Interviewer: The most striking residue on this surface is a tryptophan, on a helix that the binder lies across. Which protein is it, and what are the two starting chains?

Designer: The target is a biliverdin-producing heme oxygenase from Alphaproteobacteria, an enzyme that opens the heme ring. The binder is a small helical protein of 87 residues.

Target sequence: MHRHSGLARLAAGVIGRDEYTRLLARSYGFYAMAEPLVGLSGKQSDCLVQDLADLGLTAAAISALPRCQPLQIGGERAARVGARYVLIGASLGGKVMAKAVAARHGAGVFPVRFLARLGENDWKTFAADLEAELPDINSRTQAAAAAKVTFAAYEDWMTWDE

Starting binder sequence: SETSKEFMDLIKKFKKYLKKVKKIKKKIDDDDDDDDDEDEFDYLKSQLIATYNFLPLAFIIVLLVSDDDEKEEFKKEFEEVEKEFNN

This is the structural model for those sequences.
């Protein structure tokens, strides 16, 4: 059994309630830090707060959750756009995971606001919006560099020792 | 480009794992599996998810740095993958 396979157990629908809660709590530490830095409204972290409250955490416990260190991206607009789209893009698999959790545990048993946060938006709209925001090669290169930094930070944070 | 090659390699890996997952799933549904099949299913599903989670980053990078012909090919490939994963 893989030690850091909570995402795999989530995708397979076999994640237990305590492990799911820890996964969401860890995710909150990243999204609460990152959303303001990249210009997002906090919708994803708000989903996490609501889900964690449904799972039994108090507001005080949620506020005390560990936070990821600030993203080390440049202050340029293009860098912020690149990082922002990593946060949005990370949600593309969440619909499948929400379905898997519901199939295993019953609809509504586990809160899935965070997993389903992209909703019915498709990746075509995602791609079109990204390209429209960054029309020139120099800005696209800056965004790509920031996206790589952001994803590496996300991956490192979500691969924690238990 | 290196980015295009990386994205195509991820697509190939995803399709490979998806095919294997579907094959073992059929054995399990037909009650023709054993303990080794169940362990392999869990492993392959884990690899499928890990590969899928990297695809949006690779796709973002391709969208940002590839020419129009390469981008159109990758948009087509990613659309196919997204449909397969969400089924």
């Amino acid at each position: 059994m893989h030690r850091h396979s909570g995402l795999a157990r989530l995708a397979a629908g076999v994640i237990g309630r305590d492990e799911y809660t820890r996964l969401l709590a860890r995710s909150y530490g990243f999204y609460a830090m990152a959303e303001p830095l990249v210009g997002l409204s906090g919708k994803q972290s708000d989903c996490l707060v609501q889900d964690l409250a449904d799972l039994g955490l108090t507001a005080a416990a949620i506020s005390a959750l560990p936070r990821c260190q600030p993203l080390q991206i440049g202050g340029e607009r293009a860098a912020r756009v690149g990082a922002r789209y990593v946060l949005i893009g990370a949600s593309l698999g969440g619909k499948v995971m929400a379905k898997a959790v519901a199939a295993r545990h019953g609809a509504g048993v586990f809160p899935v606001r965070f997993l389903a946060r992209l909703g019915e938006n498709d990746w075509k709209t995602f791609a079109a919006d990204l390209e429209a925001e960054l029309p020139d090669i120099n800005s696209r290169t800056q965004a790509a560099a920031a996206a790589k930094v952001t994803f590496a930070a996300y991956e490192d944070w979500m691969t924690w020792d238990e | 480009s290196e980015t295009s090659k990386e994205f195509m390699d991820l697509i190939k890996k995803f399709k490979k794992y998806l095919k294997k997952v579907k094959k073992i799933k059929k054995k399990i549904d037909d009650d023709d599996d054993d303990d080794d099949d169940e362990d392999e299913f869990d492993y392959l599903k884990s690899q499928l998810i890990a590969t899928y989670n990297f695809l949006p980053l690779a796709f973002i990078i391709v969208l940002l740095v590839s020419d129009d012909d390469e981008k159109e090919e990758f948009k087509k490939e990613f659309e196919e993958v997204e449909k397969e994963f969400n089924n």

Interviewer: Where does that tryptophan sit among its neighbours?

Designer: It is the target's Trp123. Close by are greasy residues, Leu92, Ala127 and Leu130, with charged ones around them: Lys124, Glu131 and Arg140. The binder covers this area with its second and third helices. Its Phe59, Phe78 and Glu82 all touch Trp123, while its Leu64 reaches Leu130, Ala143 and Ala144. Structures and outcomes alike are computed here: a prediction model's view of the interface, not a laboratory assay, sorts better from worse.

Interviewer: Begin with helix 2 of the binder, where Leu63 lies against the target's Ala127, Leu130 and Glu131. What does L63I do?

Designer: Computed binding goes up, so this variant becomes the template. The contacts don't explain why. Ile63 keeps only Glu131 as a clear partner, and the binder's Glu79 loses its packing against Lys124. The swap trades one greasy side chain for another of the same size but a different shape, so fit may matter, though that is a guess.

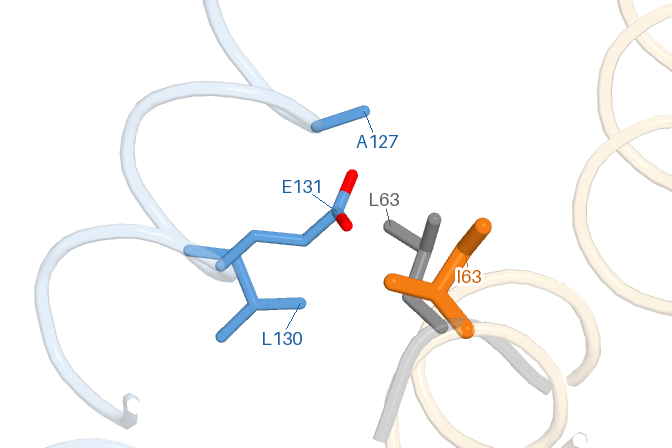
L63I, with the old side chain in gray, the new one in orange and the target's Ala127, Leu130 and Glu131 in blue. Dashes in these pictures mark polar contacts in a single prediction; only those that persist from model to model count as bonds in the text.

Interviewer: Next come two swaps together, L10N and A50P. Leu10 is on the binder's helix 1, away from the target, and Ala50 is on helix 2, at most grazing the target's Arg3. How does the pair fare?

Designer: It ranks worse, and the template stays. Neither new residue touches the target, yet the whole binder shifts in its predicted position. Its Pro56 loses Leu92, while Ile49, Leu57 and Phe59 pick up Ala8, Ala147 and Phe126. Proline tends to disrupt a helix, which may account for the shift, but the variant can't separate the two swaps.

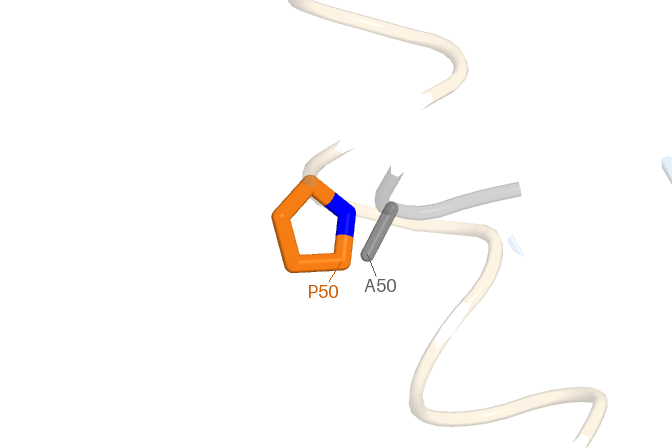
A50P, with the old binder laid onto the new pose and no target residue close enough to be drawn.

Interviewer: Phe59, on the binder's helix 2, touches Trp123 and Ala127. What happens with F59L?

Designer: Predicted affinity holds level, and the template is kept. Leu59 still meets Trp123 but lets go of Ala127. The binder's Ile63 now reaches Ala127 and Leu130, and its Ile60 reaches Val86. Those neighbours probably make up for the smaller side chain.

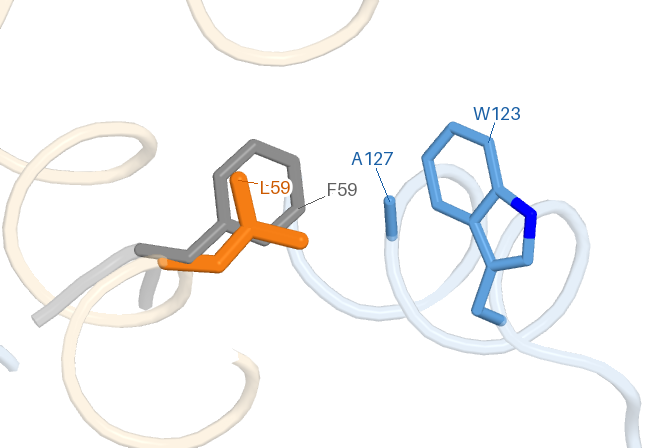
F59L beside the target's Trp123 and Ala127.

Interviewer: Lys71 is on the binder's helix 3. It forms a salt bridge with the target's Glu131 but also sits near Arg140, which carries the same charge. What about K71D?

Designer: The predicted effect is strongly negative, and the template stands. The model no longer settles on a reliable arrangement of the two proteins, so there are no new contacts to read. The likely reason is charge: aspartate would face Glu131 with a matching negative charge, and the salt bridge would be gone. Having Arg140 nearby evidently doesn't rescue it.

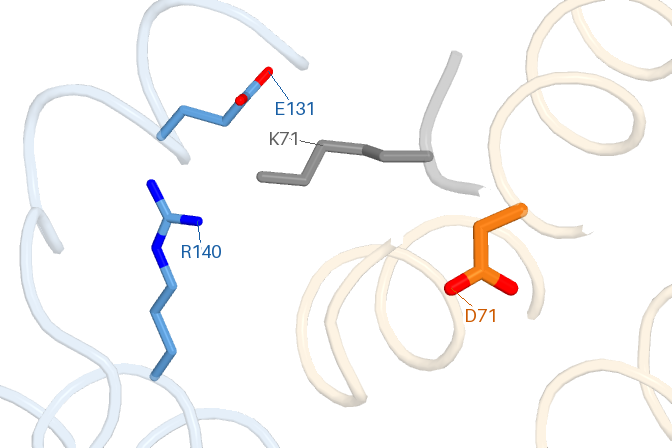
K71D, laid onto the earlier design's pose, with the target's Glu131 and Arg140.

Interviewer: Phe78, also on helix 3, lies against Trp123. Does F78M change anything?

Designer: Hardly: the variant ranks about level with the template, which stays in place. Met78 still packs against Trp123. Elsewhere the binder's Leu57 gains Gly89 and Ala90 and its Ile60 gains Val86, while Tyr52 loses Gly93. Methionine is also large and greasy, which probably explains why it can stand in for the ring.

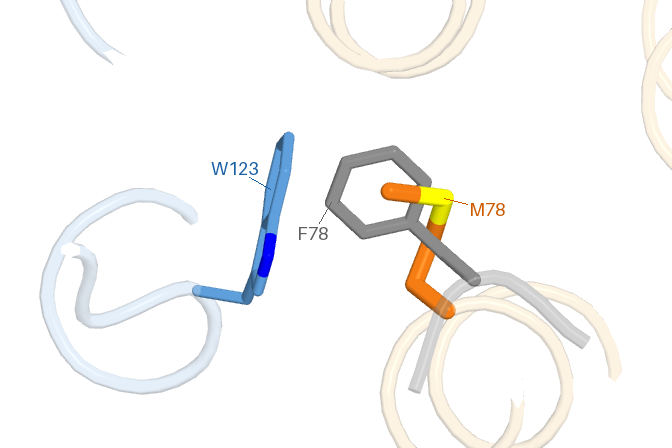
F78M beside the target's Trp123.

Interviewer: Further along helix 3, the binder's Phe85 rests on Val96. How does F85L rank?

Designer: No better and no worse, as far as the model can tell, so the template carries on. Leu85 is shorter and only grazes Val96. Other contacts rearrange: Ile49, Leu57 and Phe59 of the binder gain Ala8, Ala147 and Phe126, while Pro56 gives up Leu92. The contact with Val96 seems to carry little weight.

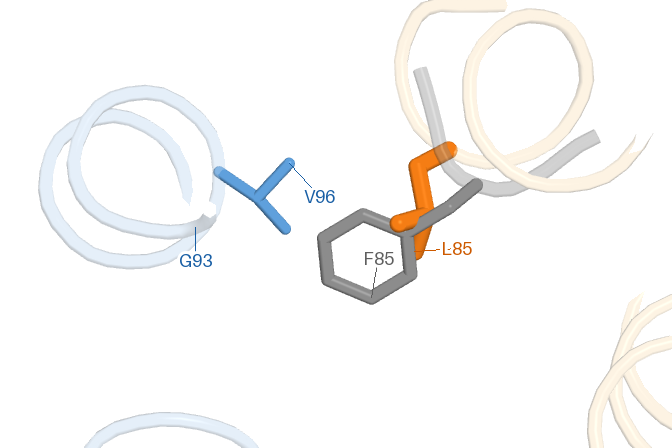
F85L with the target's Gly93 and Val96.

Interviewer: Back to position 63, where the template now has Ile63 against Glu131. Would I63K make use of that negative charge?

Designer: Computed binding goes down sharply, and the template is unchanged. No trustworthy pose comes out, so a salt bridge to Glu131 can't be claimed. Ala127 and Leu130 are close to this position too, and a charged side chain is probably a poor match for such greasy surroundings.

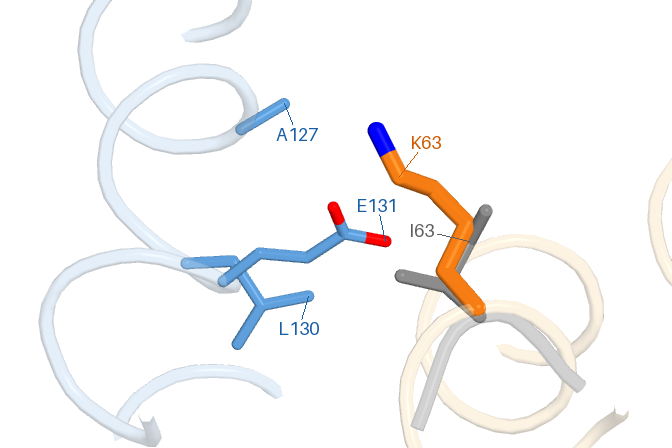
I63K with the target's Ala127, Leu130 and Glu131.

Interviewer: Now a pair on helix 2, F54R and I61S. In the template, Phe54 touches the target's Met1 and Phe151, and Ile61 touches Lys148. What do the two swaps do together?

Designer: Predicted affinity stays about the same, so the template is retained. Arg54 gives up the greasy contacts for a salt bridge with Glu155. Ser61 has no lasting contact with the target. The binder's Asp42 also gains a salt bridge with Arg104, and Leu64 reaches Leu134. New charge pairs may offset the lost packing, but the share of each swap is unknown.

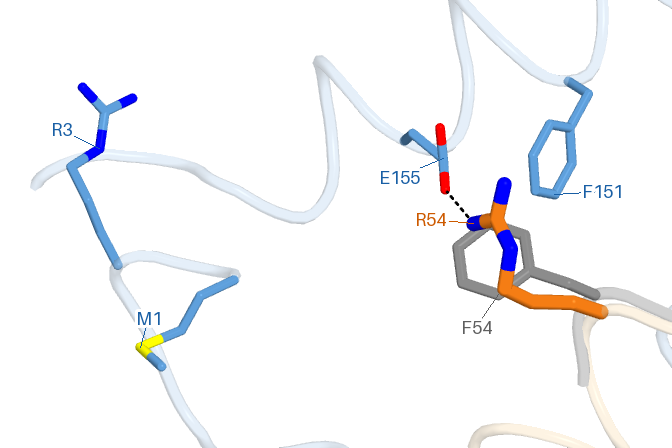
F54R with the target's Met1, Arg3, Phe151 and Glu155.

Interviewer: Asn53 on helix 2 only just reaches the target's Met97. What if it becomes a large aromatic, N53F?

Designer: That variant ranks worse, and the template holds. Phe53 does pack against Leu7 and Met97, and the binder's Phe59 and Ile63 gain partners as well, while Pro56 loses Leu92. On contacts alone one would expect a gain, so they don't explain the result. The bulky ring may strain the fit around it.

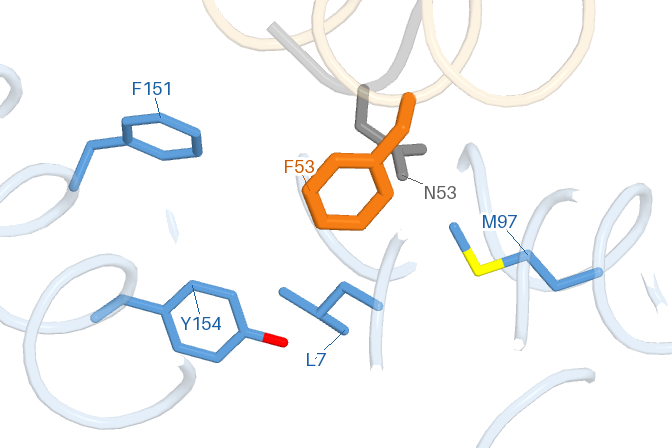
N53F with the target's Leu7, Met97, Phe151 and Tyr154.

Interviewer: Leu64 on helix 2 lies among the target's Leu130, Arg140, Ala143 and Ala144. How does L64Q do?

Designer: The predicted effect is negative, and large; the template remains. Again the model finds no arrangement it can trust. Glutamine is close to leucine in size but polar, so the likely cost is placing an amide where the target offers mostly greasy surface.

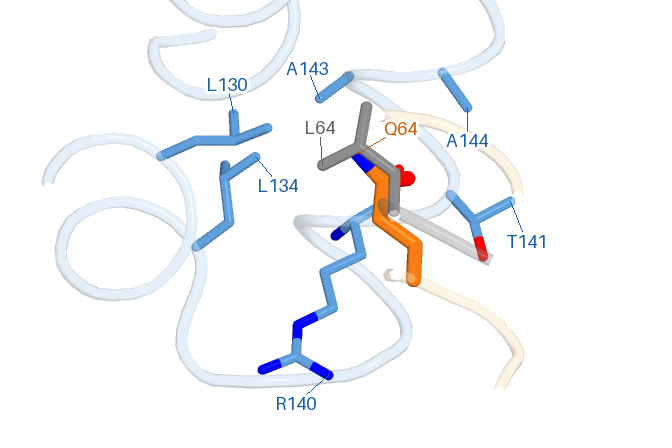
L64Q with the target's Leu130, Leu134, Arg140, Thr141, Ala143 and Ala144.

Interviewer: Leu57, on the same helix, touches Val86 and Phe151. That makes L57N another swap from greasy to polar. Where does it land?

Designer: It ranks better, and it becomes the new template. Asn57 keeps Phe151 and drops Val86, which the binder's Ile60 now covers. That may be why the loss is affordable, but the contacts don't show where the gain comes from.

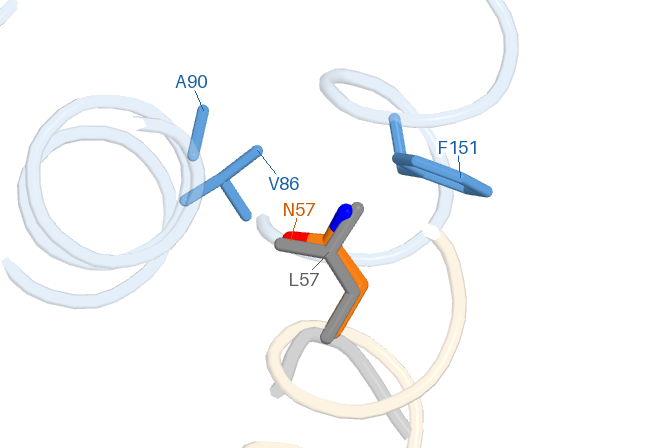
L57N with the target's Val86, Ala90 and Phe151.

Interviewer: Two swaps on helix 3 follow, K71H and E79K. Lys71 holds Glu131, while Glu79 packs on Trp123 and pairs with Lys124. What is the result?

Designer: Predicted affinity decreases, and the template stays. His71 still contacts Glu131, now through a hydrogen bond. Lys79 loses both of its partners, plausibly because it would meet Lys124 with the same charge. The binder's Lys75 also comes away from Trp123, though Asp68 gains a salt bridge with Arg140. The blame can't be divided between the two swaps.

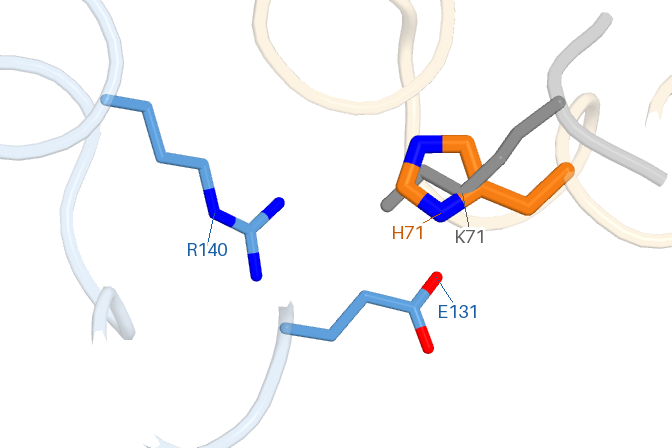
K71H with the target's Glu131 and Arg140.

Interviewer: Another pair, I49F and Y52F, on helix 2. Ile49 sits on the target's Ala11 and Tyr52 on its Gly93. Do the two phenylalanines help?

Designer: Computed binding goes down, so the template is kept. Phe49 spreads over Ala11 and Ala12, but Phe52 merely brushes Gly93. The binder's Asp42 also gains contact with Val14. Tyr52 gives up its hydroxyl and Ile49 takes on a bulkier ring; either could be at fault, and nothing here isolates one.

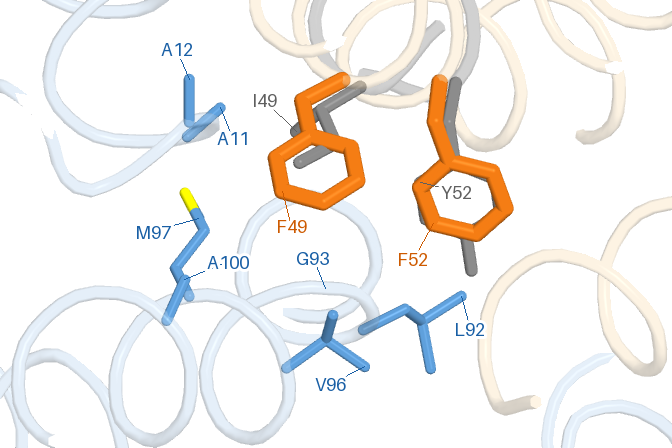
I49F and Y52F with the target's Ala11, Ala12, Leu92, Gly93, Val96, Met97 and Ala100.

Interviewer: Then F54Y on helix 2 with E82Y on helix 3. Phe54 now packs on Phe151 and Glu155, and Glu82 on Trp123. What do two tyrosines do?

Designer: The variant ranks better and takes over as the template. Tyr54 keeps both partners and adds a hydrogen bond to Glu155. Tyr82 packs on Leu92 as well as Trp123, and hydrogen-bonds to the backbone of Asn121. A tyrosine can offer both a ring and a hydroxyl, which suits these mixed surroundings, though the two swaps share the credit.

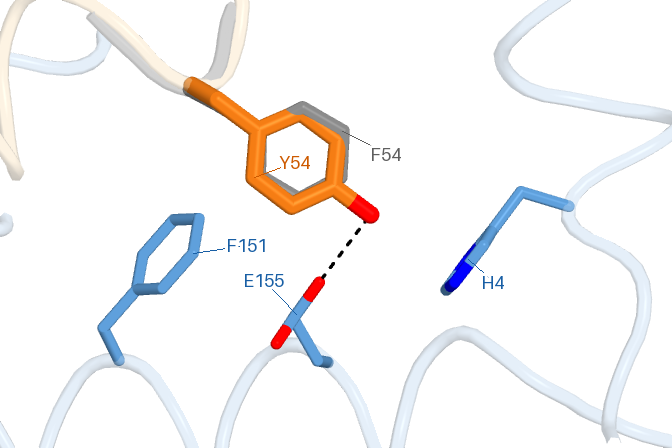
F54Y with the target's His4, Phe151 and Glu155.

Interviewer: Last, Glu79 by itself: E79A removes its charge beside Lys124. Does the template suffer?

Designer: Not noticeably; the ranking is about even, and the template is kept. Ala79 still touches Trp123, but the salt bridge with Lys124 is gone, and so is Tyr82's hydrogen bond to Asn121. That salt bridge probably adds little to the prediction.

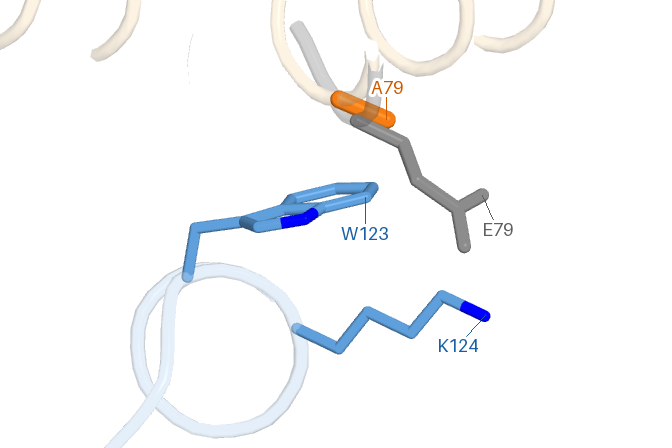
E79A with the target's Trp123 and Lys124.

Interviewer: So which design comes out on top?

Designer: The one carrying L63I, L57N, F54Y and E82Y. It ranks far better than the start, and its interface is predicted with confidence.

Final binder sequence: SETSKEFMDLIKKFKKYLKKVKKIKKKIDDDDDDDDDEDEFDYLKSQLIATYNYLPNAFIIVILVSDDDEKEEFKKEFEEVYKEFNN

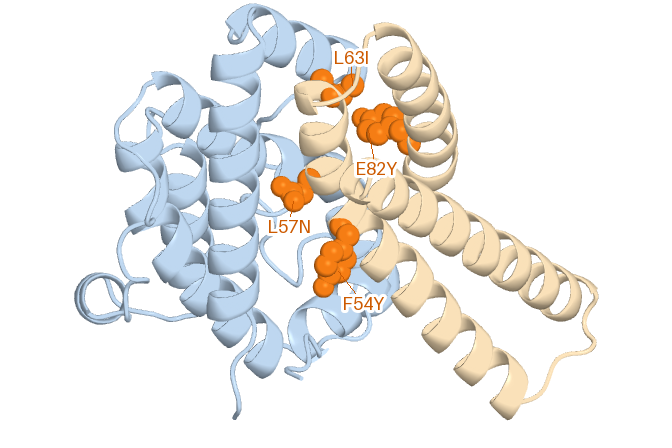
The whole final complex, with the target in pale blue, the binder in pale orange and the side chains that differ from the start as orange spheres.

Interviewer: What does this target want from a binder?

Designer: The predictions favor a greasy core on helix 2. Position 64 wants leucine rather than glutamine, and position 63 wants isoleucine, ahead of leucine and far ahead of lysine. On helix 3, position 71 needs a positive charge facing Glu131: aspartate fails badly, and histidine appears only in a losing pair.

Around Trp123, greasy side chains serve well, but the exact one is flexible: phenylalanine or leucine at 59, phenylalanine or methionine at 78. Tyrosines at 54 and 82 look favorable as a pair. Position 57 prefers asparagine to leucine, so polar is not always bad at the edge of a greasy patch.

Glu79 can become alanine at little cost. What to avoid is charge or a polar amide in the core around 63 and 64, a negative charge facing Glu131, and extra bulk at 53. Proline at 50 and phenylalanines at 49 and 52 deserve caution too, though each was tried only alongside another swap. More contacts alone don't promise a better prediction, as N53F shows.